A binder for coenzyme PQQ synthesis protein D (PqqD) from Eubacteriales faced a surface of mixed chemistry. The site ran across strands, loops and helices, with valines and isoleucines lying among polar side chains and backbone groups. Covering such a surface means burying its nonpolar parts without stranding polar groups that were previously bonded to water.

The target sequence, possibly a single domain of the protein, was: MKRKEGFVSHTIGDKNYIVAVGDKSEQYNCVITCNGTAFYLWEILKEDCSEEQLVDALLKEYEVSEEQAQKGVANTLDILRKNHLLDE

The starting design, an 89-residue minibinder, was: SKEEALEYYYSLMQNSRLRRMGFRLIELLKEGKSPEEALKIADKEFGESEGIPVIKLNEEEEEDEESSISAVILKAYIAAHIALEILNQ

This is the structural model for those sequences.
Amino acid sequence: MKRKEGFVSHTIGDKNYIVAVGDKSEQYNCVITCNGTAFYLWEILKEDCSEEQLVDALLKEYEVSEEQAQKGVANTLDILRKNHLLDE
Amino acid sequence: SKEEALEYYYSLMQNSRLRRMGFRLIELLKEGKSPEEALKIADKEFGESEGIPVIKLNEEEEEDEESSISAVILKAYIAAHIALEILNQ
Repeated sequence: MKRKEGFVSHTIGDKNYIVAVGDKSEQYNCVITCNGTAFYLWEILKEDCSEEQLVDALLKEYEVSEEQAQKGVANTLDILRKNHLLDE
Repeated sequence: SKEEALEYYYSLMQNSRLRRMGFRLIELLKEGKSPEEALKIADKEFGESEGIPVIKLNEEEEEDEESSISAVILKAYIAAHIALEILNQ
């Protein structure tokens, strides 16, 4: 799975903002917000990866349990899928 | 990246309201306002009933005043900041 292309990110203060550019901006005119782990996952999804790789990345980078990492990844992917932001 | 950001800037600047918001934000940043101050000032000046969708990748967002800022103003700010980065490269 991989995030769709055509998005750029920008950080204002402690918040990360993601917006569509080019053809995607016409297709979906929105602002995506995220902090912390969600943005980290978004950046990993720039490349094709598995859900297991995303969980492993959180475990490596953050002080969280495997259960917390699995839940965080599942929640983020659910939001991305509901909004058509993933290429699977 | 910079090419993608430039396309975003141009697509947003087709909208005259976003263009005016963007120019105001650039002006405020050049005056030395912090990003947070510039956003609050522009949001207040332009006041907005119509927003664009905001998608939160993590459901737990900080409950500060920044989360109440109009998504339209935020989008204009991102475009203005990207434009400034391109010009200063």

Every structure and binding outcome described here was computed, and none was measured. The starting design had no reliably predicted position on the target. Each candidate carried one binder mutation and was compared with the parent sequence, meaning the best design up to that point.

## Candidate 1: I52A

I52 lay in a binder loop, and without a reliable starting pose it had no assignable contacts. Carrying I52A, the binder was predicted to attach more firmly, and the mutation was kept. A52 rested against target N29. A small side chain may have let the loop approach where a branched one could not, though there was no earlier pose to check this against.

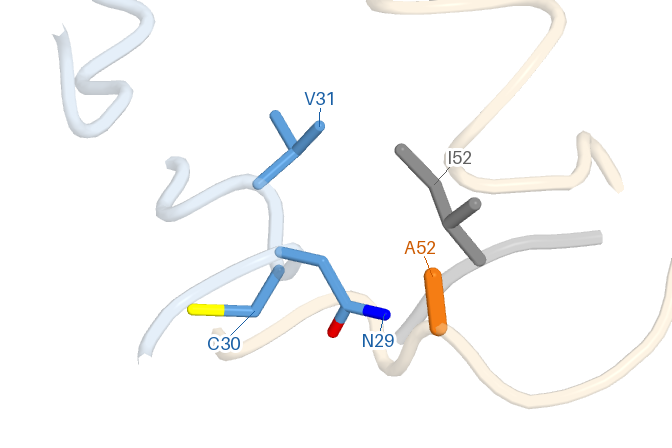
I52A beside target N29, C30 and V31, with the old side chain in gray, the new one in orange and target residues in blue. These views use one predicted model apiece and draw its polar contacts as dashes; only those that persist from model to model count as bonds in the text.

## Candidate 2: M21I

M21, in the binder's second helix, had no consistent contact with the target. The M21I variant performed better than the parent sequence in the prediction and replaced it. I21 did not engage the target either, so the contacts did not explain the gain. A stiffer side chain might have altered packing within the binder.

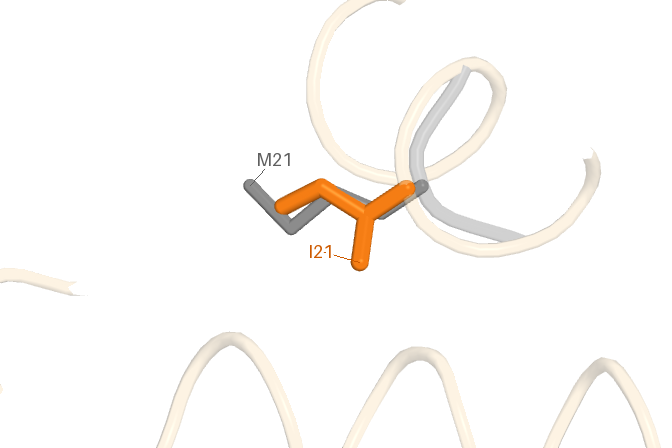
M21I, with no target residue close enough to be drawn.

## Candidate 3: A71F

A71, in the binder's fourth helix, just grazed target V31. With A71F applied, binding was expected to weaken sharply, and the mutation was dropped. The variant could no longer be placed on the target with confidence. A phenyl ring would ordinarily suit a valine neighbor, so the likely problem was a lack of room.

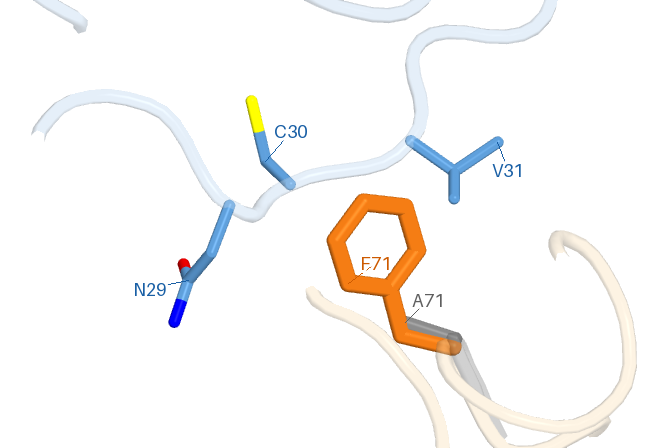
A71F laid onto the earlier design's pose, near target N29, C30 and V31.

## Candidate 4: A5L

A5, in the binder's first helix, lightly touched target H10. The A5L change helped predicted binding and joined the parent sequence. L5 packed against target V8 and H10. Elsewhere, binder Y77 gained contact with target Y17, while binder I78 and I82 left H10. Leucine probably reached nonpolar surface that alanine was too short to cover. Here a larger side chain seemed to have space available, unlike at position 71.

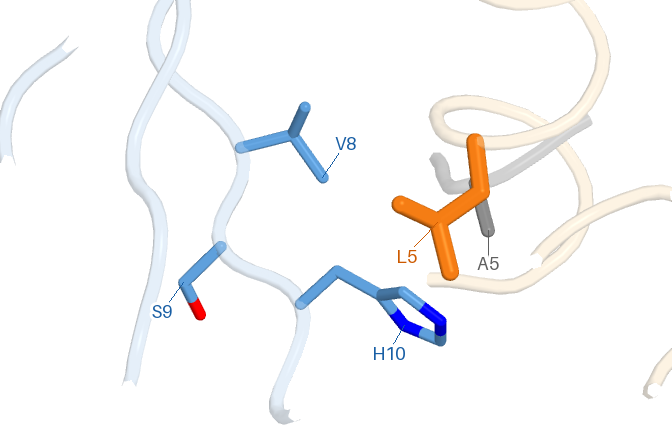
A5L beside target V8, S9 and H10.

## Candidate 5: Y77A

Y77, in the binder's fourth helix, lay against target I12 and Y17. The expectation for Y77A was much weaker binding, and it was discarded. A77 only brushed I12, and the pose shifted. Binder E4 and L5 lost target V8, and L5 also lost H10, while binder Y8 moved onto V8 and binder S11 and L12 onto target V21. The broad tyrosine ring had probably helped fix how the whole binder sat.

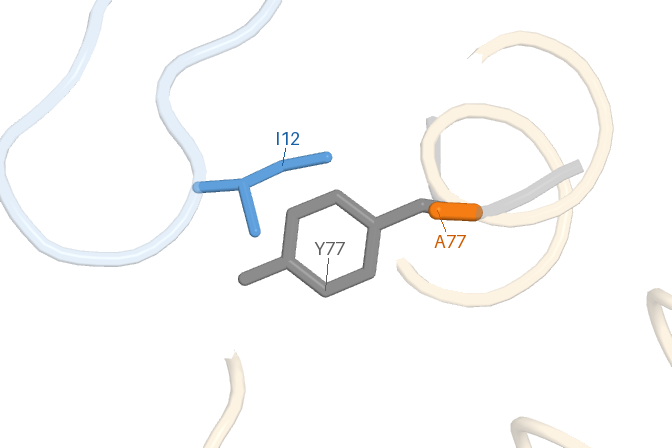
Y77A near target I12, with the old binder laid onto the new pose.

## Candidate 6: D64Q

Binder loop residue D64 formed a salt bridge with target K15. Taken on its own, D64Q appeared neutral for modelled binding, so the parent sequence stood. Q64 had no lasting target contact, and the hydrogen bond from binder E66 to target Y17 also disappeared. Both interactions seemed dispensable. Salt bridges on flexible loops often contribute little, because water solvates the separated charges well.

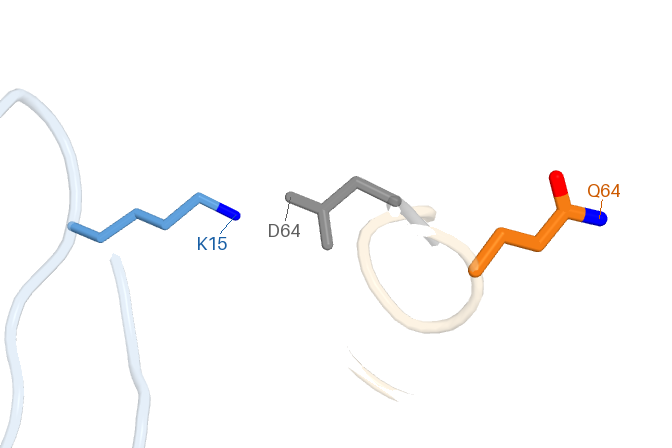
D64Q near target K15.

## Candidate 7: S1R

S1, at the binder's N-terminus, made glancing contact with target V8. Carrying S1R, the binder was predicted to hold less firmly, and serine was retained. R1 found no stable partner. Binder I82 gained target H10, but binder E85 lost its hydrogen bond to H10, and the salt bridge from binder D64 to target K15 broke. Since that bridge had just proved expendable, the rearrangement around H10 was a likelier cause, though an uncertain one.

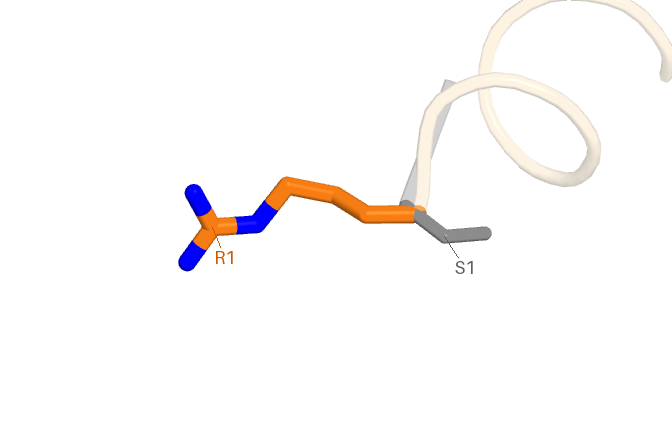
S1R, with no target residue near enough to be shown.

## Candidate 8: P53E

P53, in the loop before the binder's strand, packed against target C30 and made a backbone hydrogen bond with target V31. The P53E variant performed far worse than the parent sequence in the model and was set aside. E53 kept the backbone bond but lost C30. Binder K75 switched its hydrogen bond from the backbone of target N29 to that residue's side chain, and binder E66 let go of target Y17. Proline probably offered both a nonpolar ring and a restrained backbone, and glutamate supplied neither.

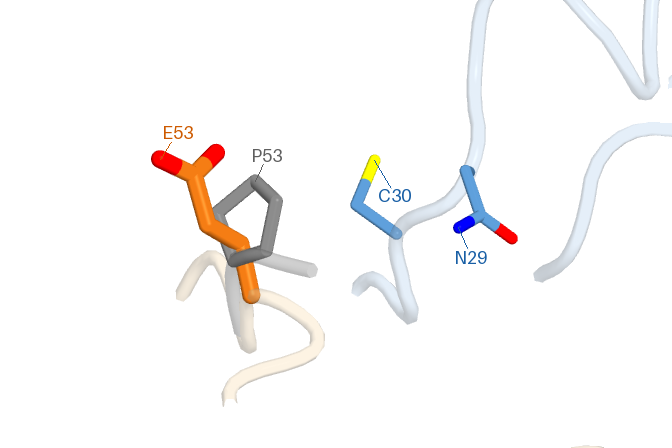
P53E beside target N29 and C30.

## Candidate 9: Y8E

Y8, in the binder's first helix, covered target V19 and V21. When Y8E was applied, the predicted interaction weakened greatly, so tyrosine stayed. E8 left both valines for target V8, which binder E4 and L5 no longer touched. L5 also lost target H10, while binder S11 met V21. A short, charged side chain was presumably a poor cover for this nonpolar patch, although one mutation could not separate the effects of charge and shape.

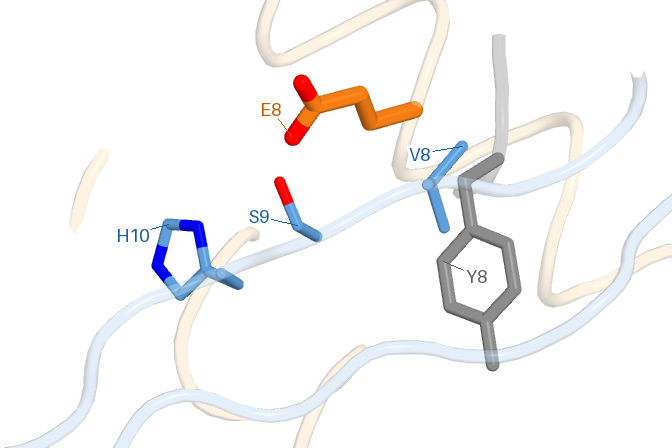
Y8E near target V8, S9 and H10, with the old binder laid onto the new pose.

## Candidate 10: K75Y

K75, in the binder's fourth helix, hydrogen-bonded to the backbone of target N29 and lay along target V31. The K75Y change hurt computed binding badly and was not kept. Y75 nevertheless packed against target V19, Y28 and V31 and hydrogen-bonded to the backbone of C30. Wider contact did not mean a better design. Lysine's flexible chain and charged tip may have fitted the space and the N29 carbonyl in a way that a rigid ring could not.

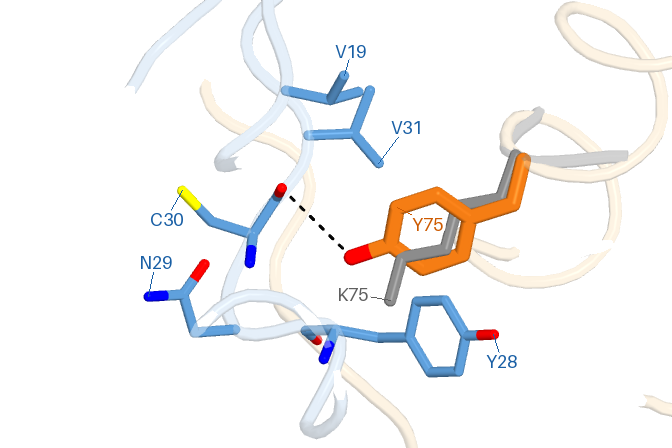
K75Y among target V19, Y28, N29, C30 and V31.

## Candidate 11: L12T

L12, in the binder's first helix, had no regular contact with the target. L12T was expected to strengthen binding, and it entered the parent sequence. T12 also stayed clear of the target, leaving the gain unexplained by contacts. Any effect was presumably indirect.

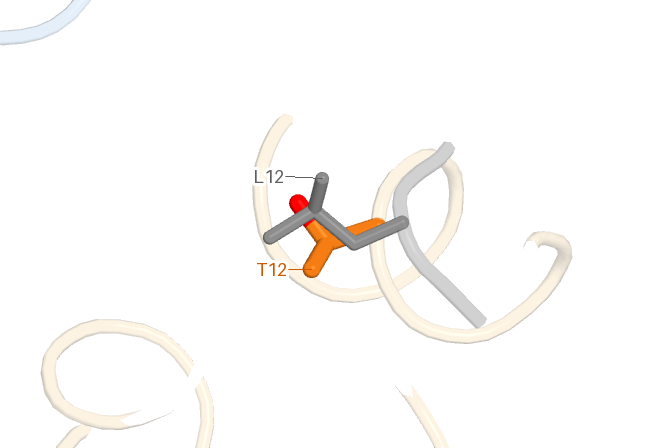
L12T, with no target residue within drawing distance.

## Candidate 12: E59Q

Binder loop residue E59 leaned on target I79. By itself, E59Q appeared to make little difference to predicted binding and was not adopted. Q59 no longer packed against I79 and only skimmed target N75. Neither the negative charge nor the I79 contact seemed essential.

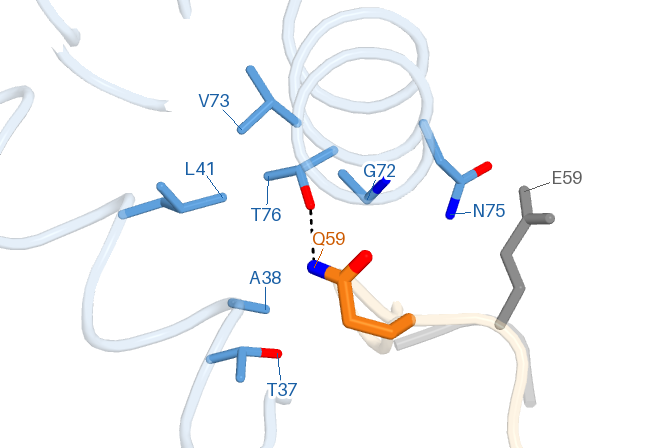
E59Q near target T37, A38, N75 and T76, with the old binder laid onto the new pose.

## Candidate 13: N58D

N58, in the same binder loop, packed against target N35 and hydrogen-bonded to its backbone. Carrying N58D, the binder was predicted to attach about as firmly, and the parent sequence was unchanged. D58 preserved both interactions and added contact with target C34. Aspartate and asparagine have nearly the same shape and both accept hydrogen bonds, which probably made them interchangeable here.

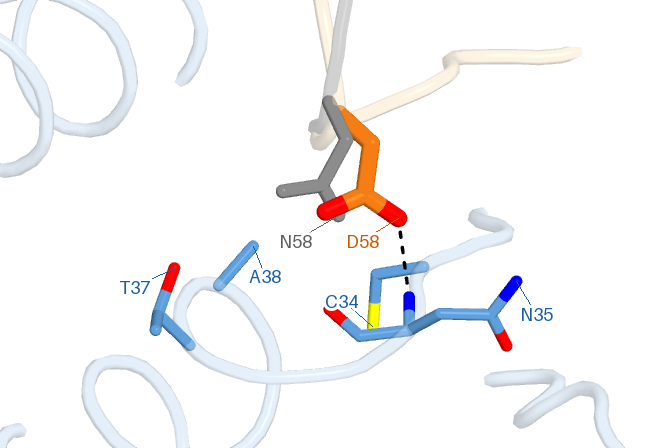
N58D beside target C34, N35, T37 and A38.

## Candidate 14: Y8L

Binder Y8, still spanning target V19 and V21, was next replaced with leucine. The Y8L variant fell far below the parent sequence in predicted binding and was dropped. L8 reached V21 but not V19. Binder A52 and K75 lost their respective packing and hydrogen bond at target N29, and K75 also left V31. New contacts from binder L74 to target Y17, and from binder I78 and H81 to target H10, did not compensate. Together with Y8E, this suggested that being nonpolar was insufficient and that the position needed the breadth of a ring.

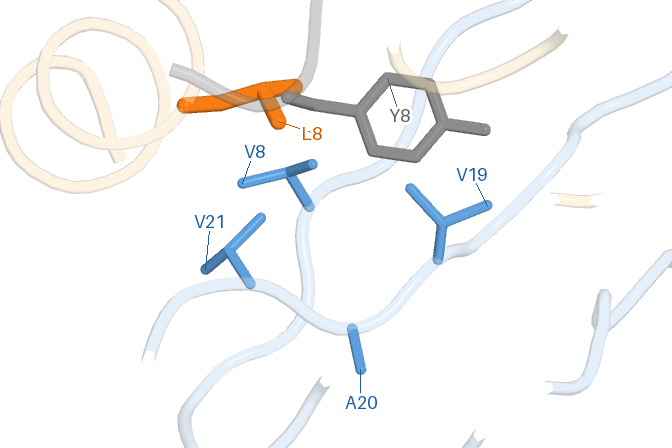
Y8L near target V8, V19, A20 and V21.

## Candidate 15: E60A

Binder loop residue E60 had no persistent target contact. With E60A applied, modelled binding remained about the same, and the mutation was not carried forward. A60 made no contact either, as would fit a side chain facing solvent.

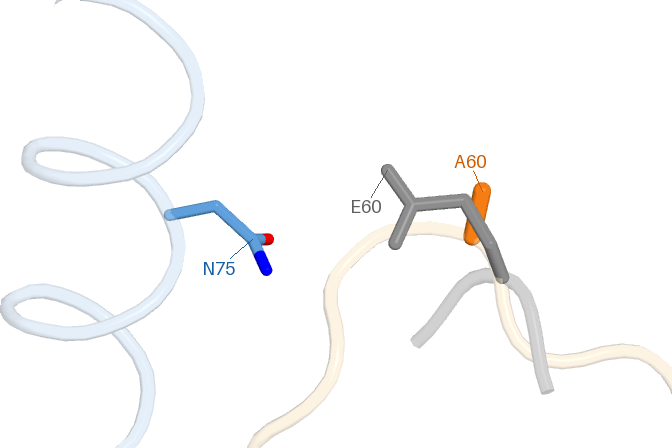
E60A near target N75.

## Candidate 16: L74W

L74, in the binder's fourth helix, sat against target V31. The L74W change was computed to hurt binding severely and was discarded. W74 kept V31 and reached target Y17, but binder Y77 lost its own contact with Y17. The bulky indole had probably displaced a useful neighbor, trading an existing fit for a poorer one.

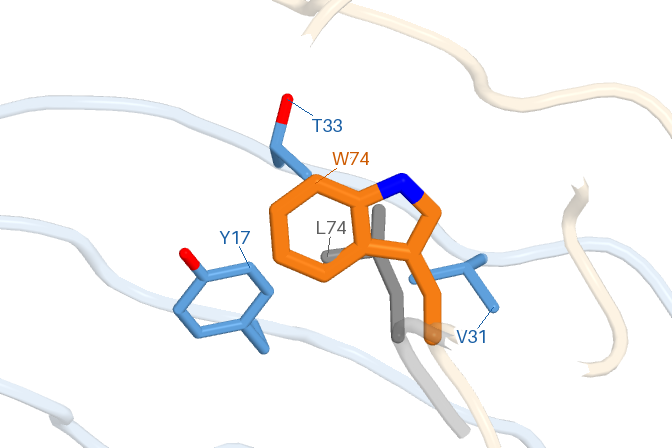
L74W among target Y17, V31 and T33.

## Candidate 17: V54W

V54, on the binder's strand, lightly touched target V31 and T33. The forecast for V54W was a steep loss of binding, so valine stayed. W54 packed more fully against both residues, and binder L74 gained target Y17. However, binder Y8 lost target V21, binder Y77 lost Y17, and binder K75 lost its bond to the backbone of target N29. Tryptophan likely acted as a wedge, improving local contact while loosening the surrounding interface.

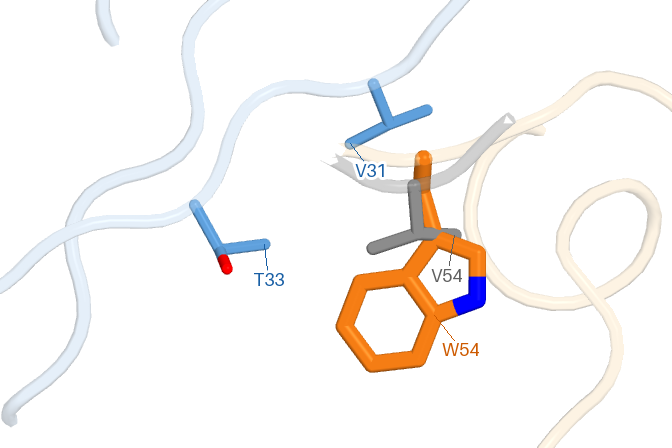
V54W beside target V31 and T33.

## Candidate 18: Y8W

Here binder Y8, lying over target V19 and V21, became tryptophan. Taken on its own, Y8W appeared neutral for predicted binding, and the parent sequence kept tyrosine. W8 covered both valines. Binder I78 and I82 gained target H10, while binder L5 lost target V8 and binder E7 lost its hydrogen bond to the backbone of target G22. Of the residues tried here, only the aromatic ones spanned both valines, which suggested that ring surface mattered more than tyrosine's hydroxyl.

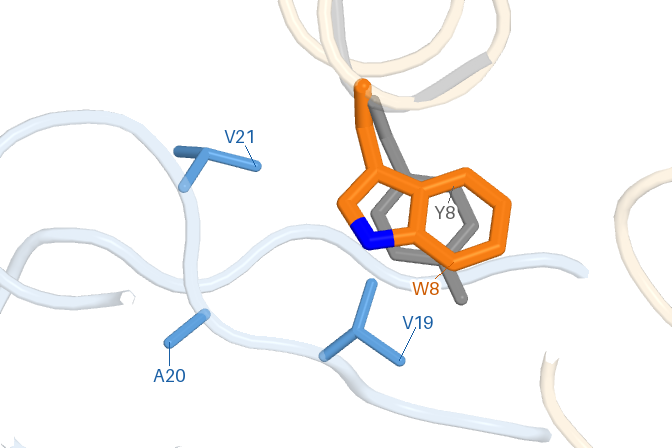
Y8W beside target V19, A20 and V21.

## What the predictions favored

The best design overall carried A5L+L12T+M21I+I52A. It was predicted to bind far better than the starting design, and its interface was modelled with confidence.

Its sequence was: SKEELLEYYYSTMQNSRLRRIGFRLIELLKEGKSPEEALKIADKEFGESEGAPVIKLNEEEEEDEESSISAVILKAYIAAHIALEILNQ

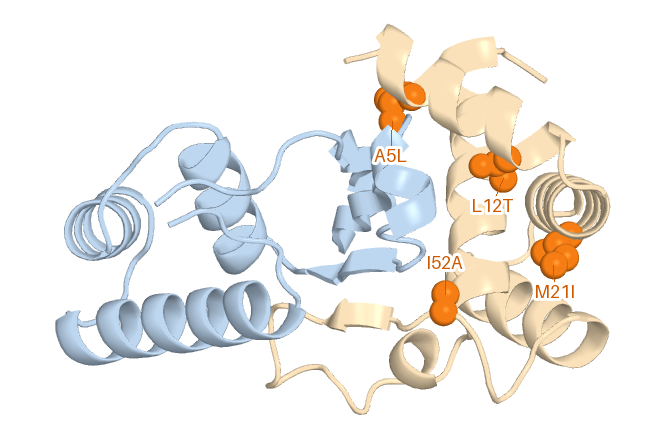
The final complex, with the target in pale blue, the binder in pale orange and side chains that differ from the start as orange spheres.

In the model, binder P53, I55 and L57 made backbone hydrogen bonds along the target strand at V31 and T33. Binder I55 packed against target C30, I32 and N83, and binder L57 against target I32, C34, I79 and L80, although neither position was tested by mutation. Leading into this stretch, the predictions favored a small residue at binder position 52, next to target N29, and proline at 53, against target C30.

On the binder's helices, they favored leucine at 5 against target V8 and H10, a large aromatic at 8 across target V19 and V21, and tyrosine at 77 against target I12 and Y17. Lysine was preferred at binder position 75, where it reached the backbone of target N29. Isoleucine at 21 and threonine at 12 helped for reasons the contacts did not reveal, while binder loop positions 58, 59, 60 and 64 each tolerated losing or gaining a charge.

The predictions disfavored arginine at binder position 1, glutamate at 53, and the removal of the rings at 8 or 77. Most consistently, they disfavored new aromatic bulk around target V31, whether from binder position 54, 71, 74 or 75. That part of the target appeared to want compact or flexible side chains, with the large rings kept for the nonpolar patches on either flank.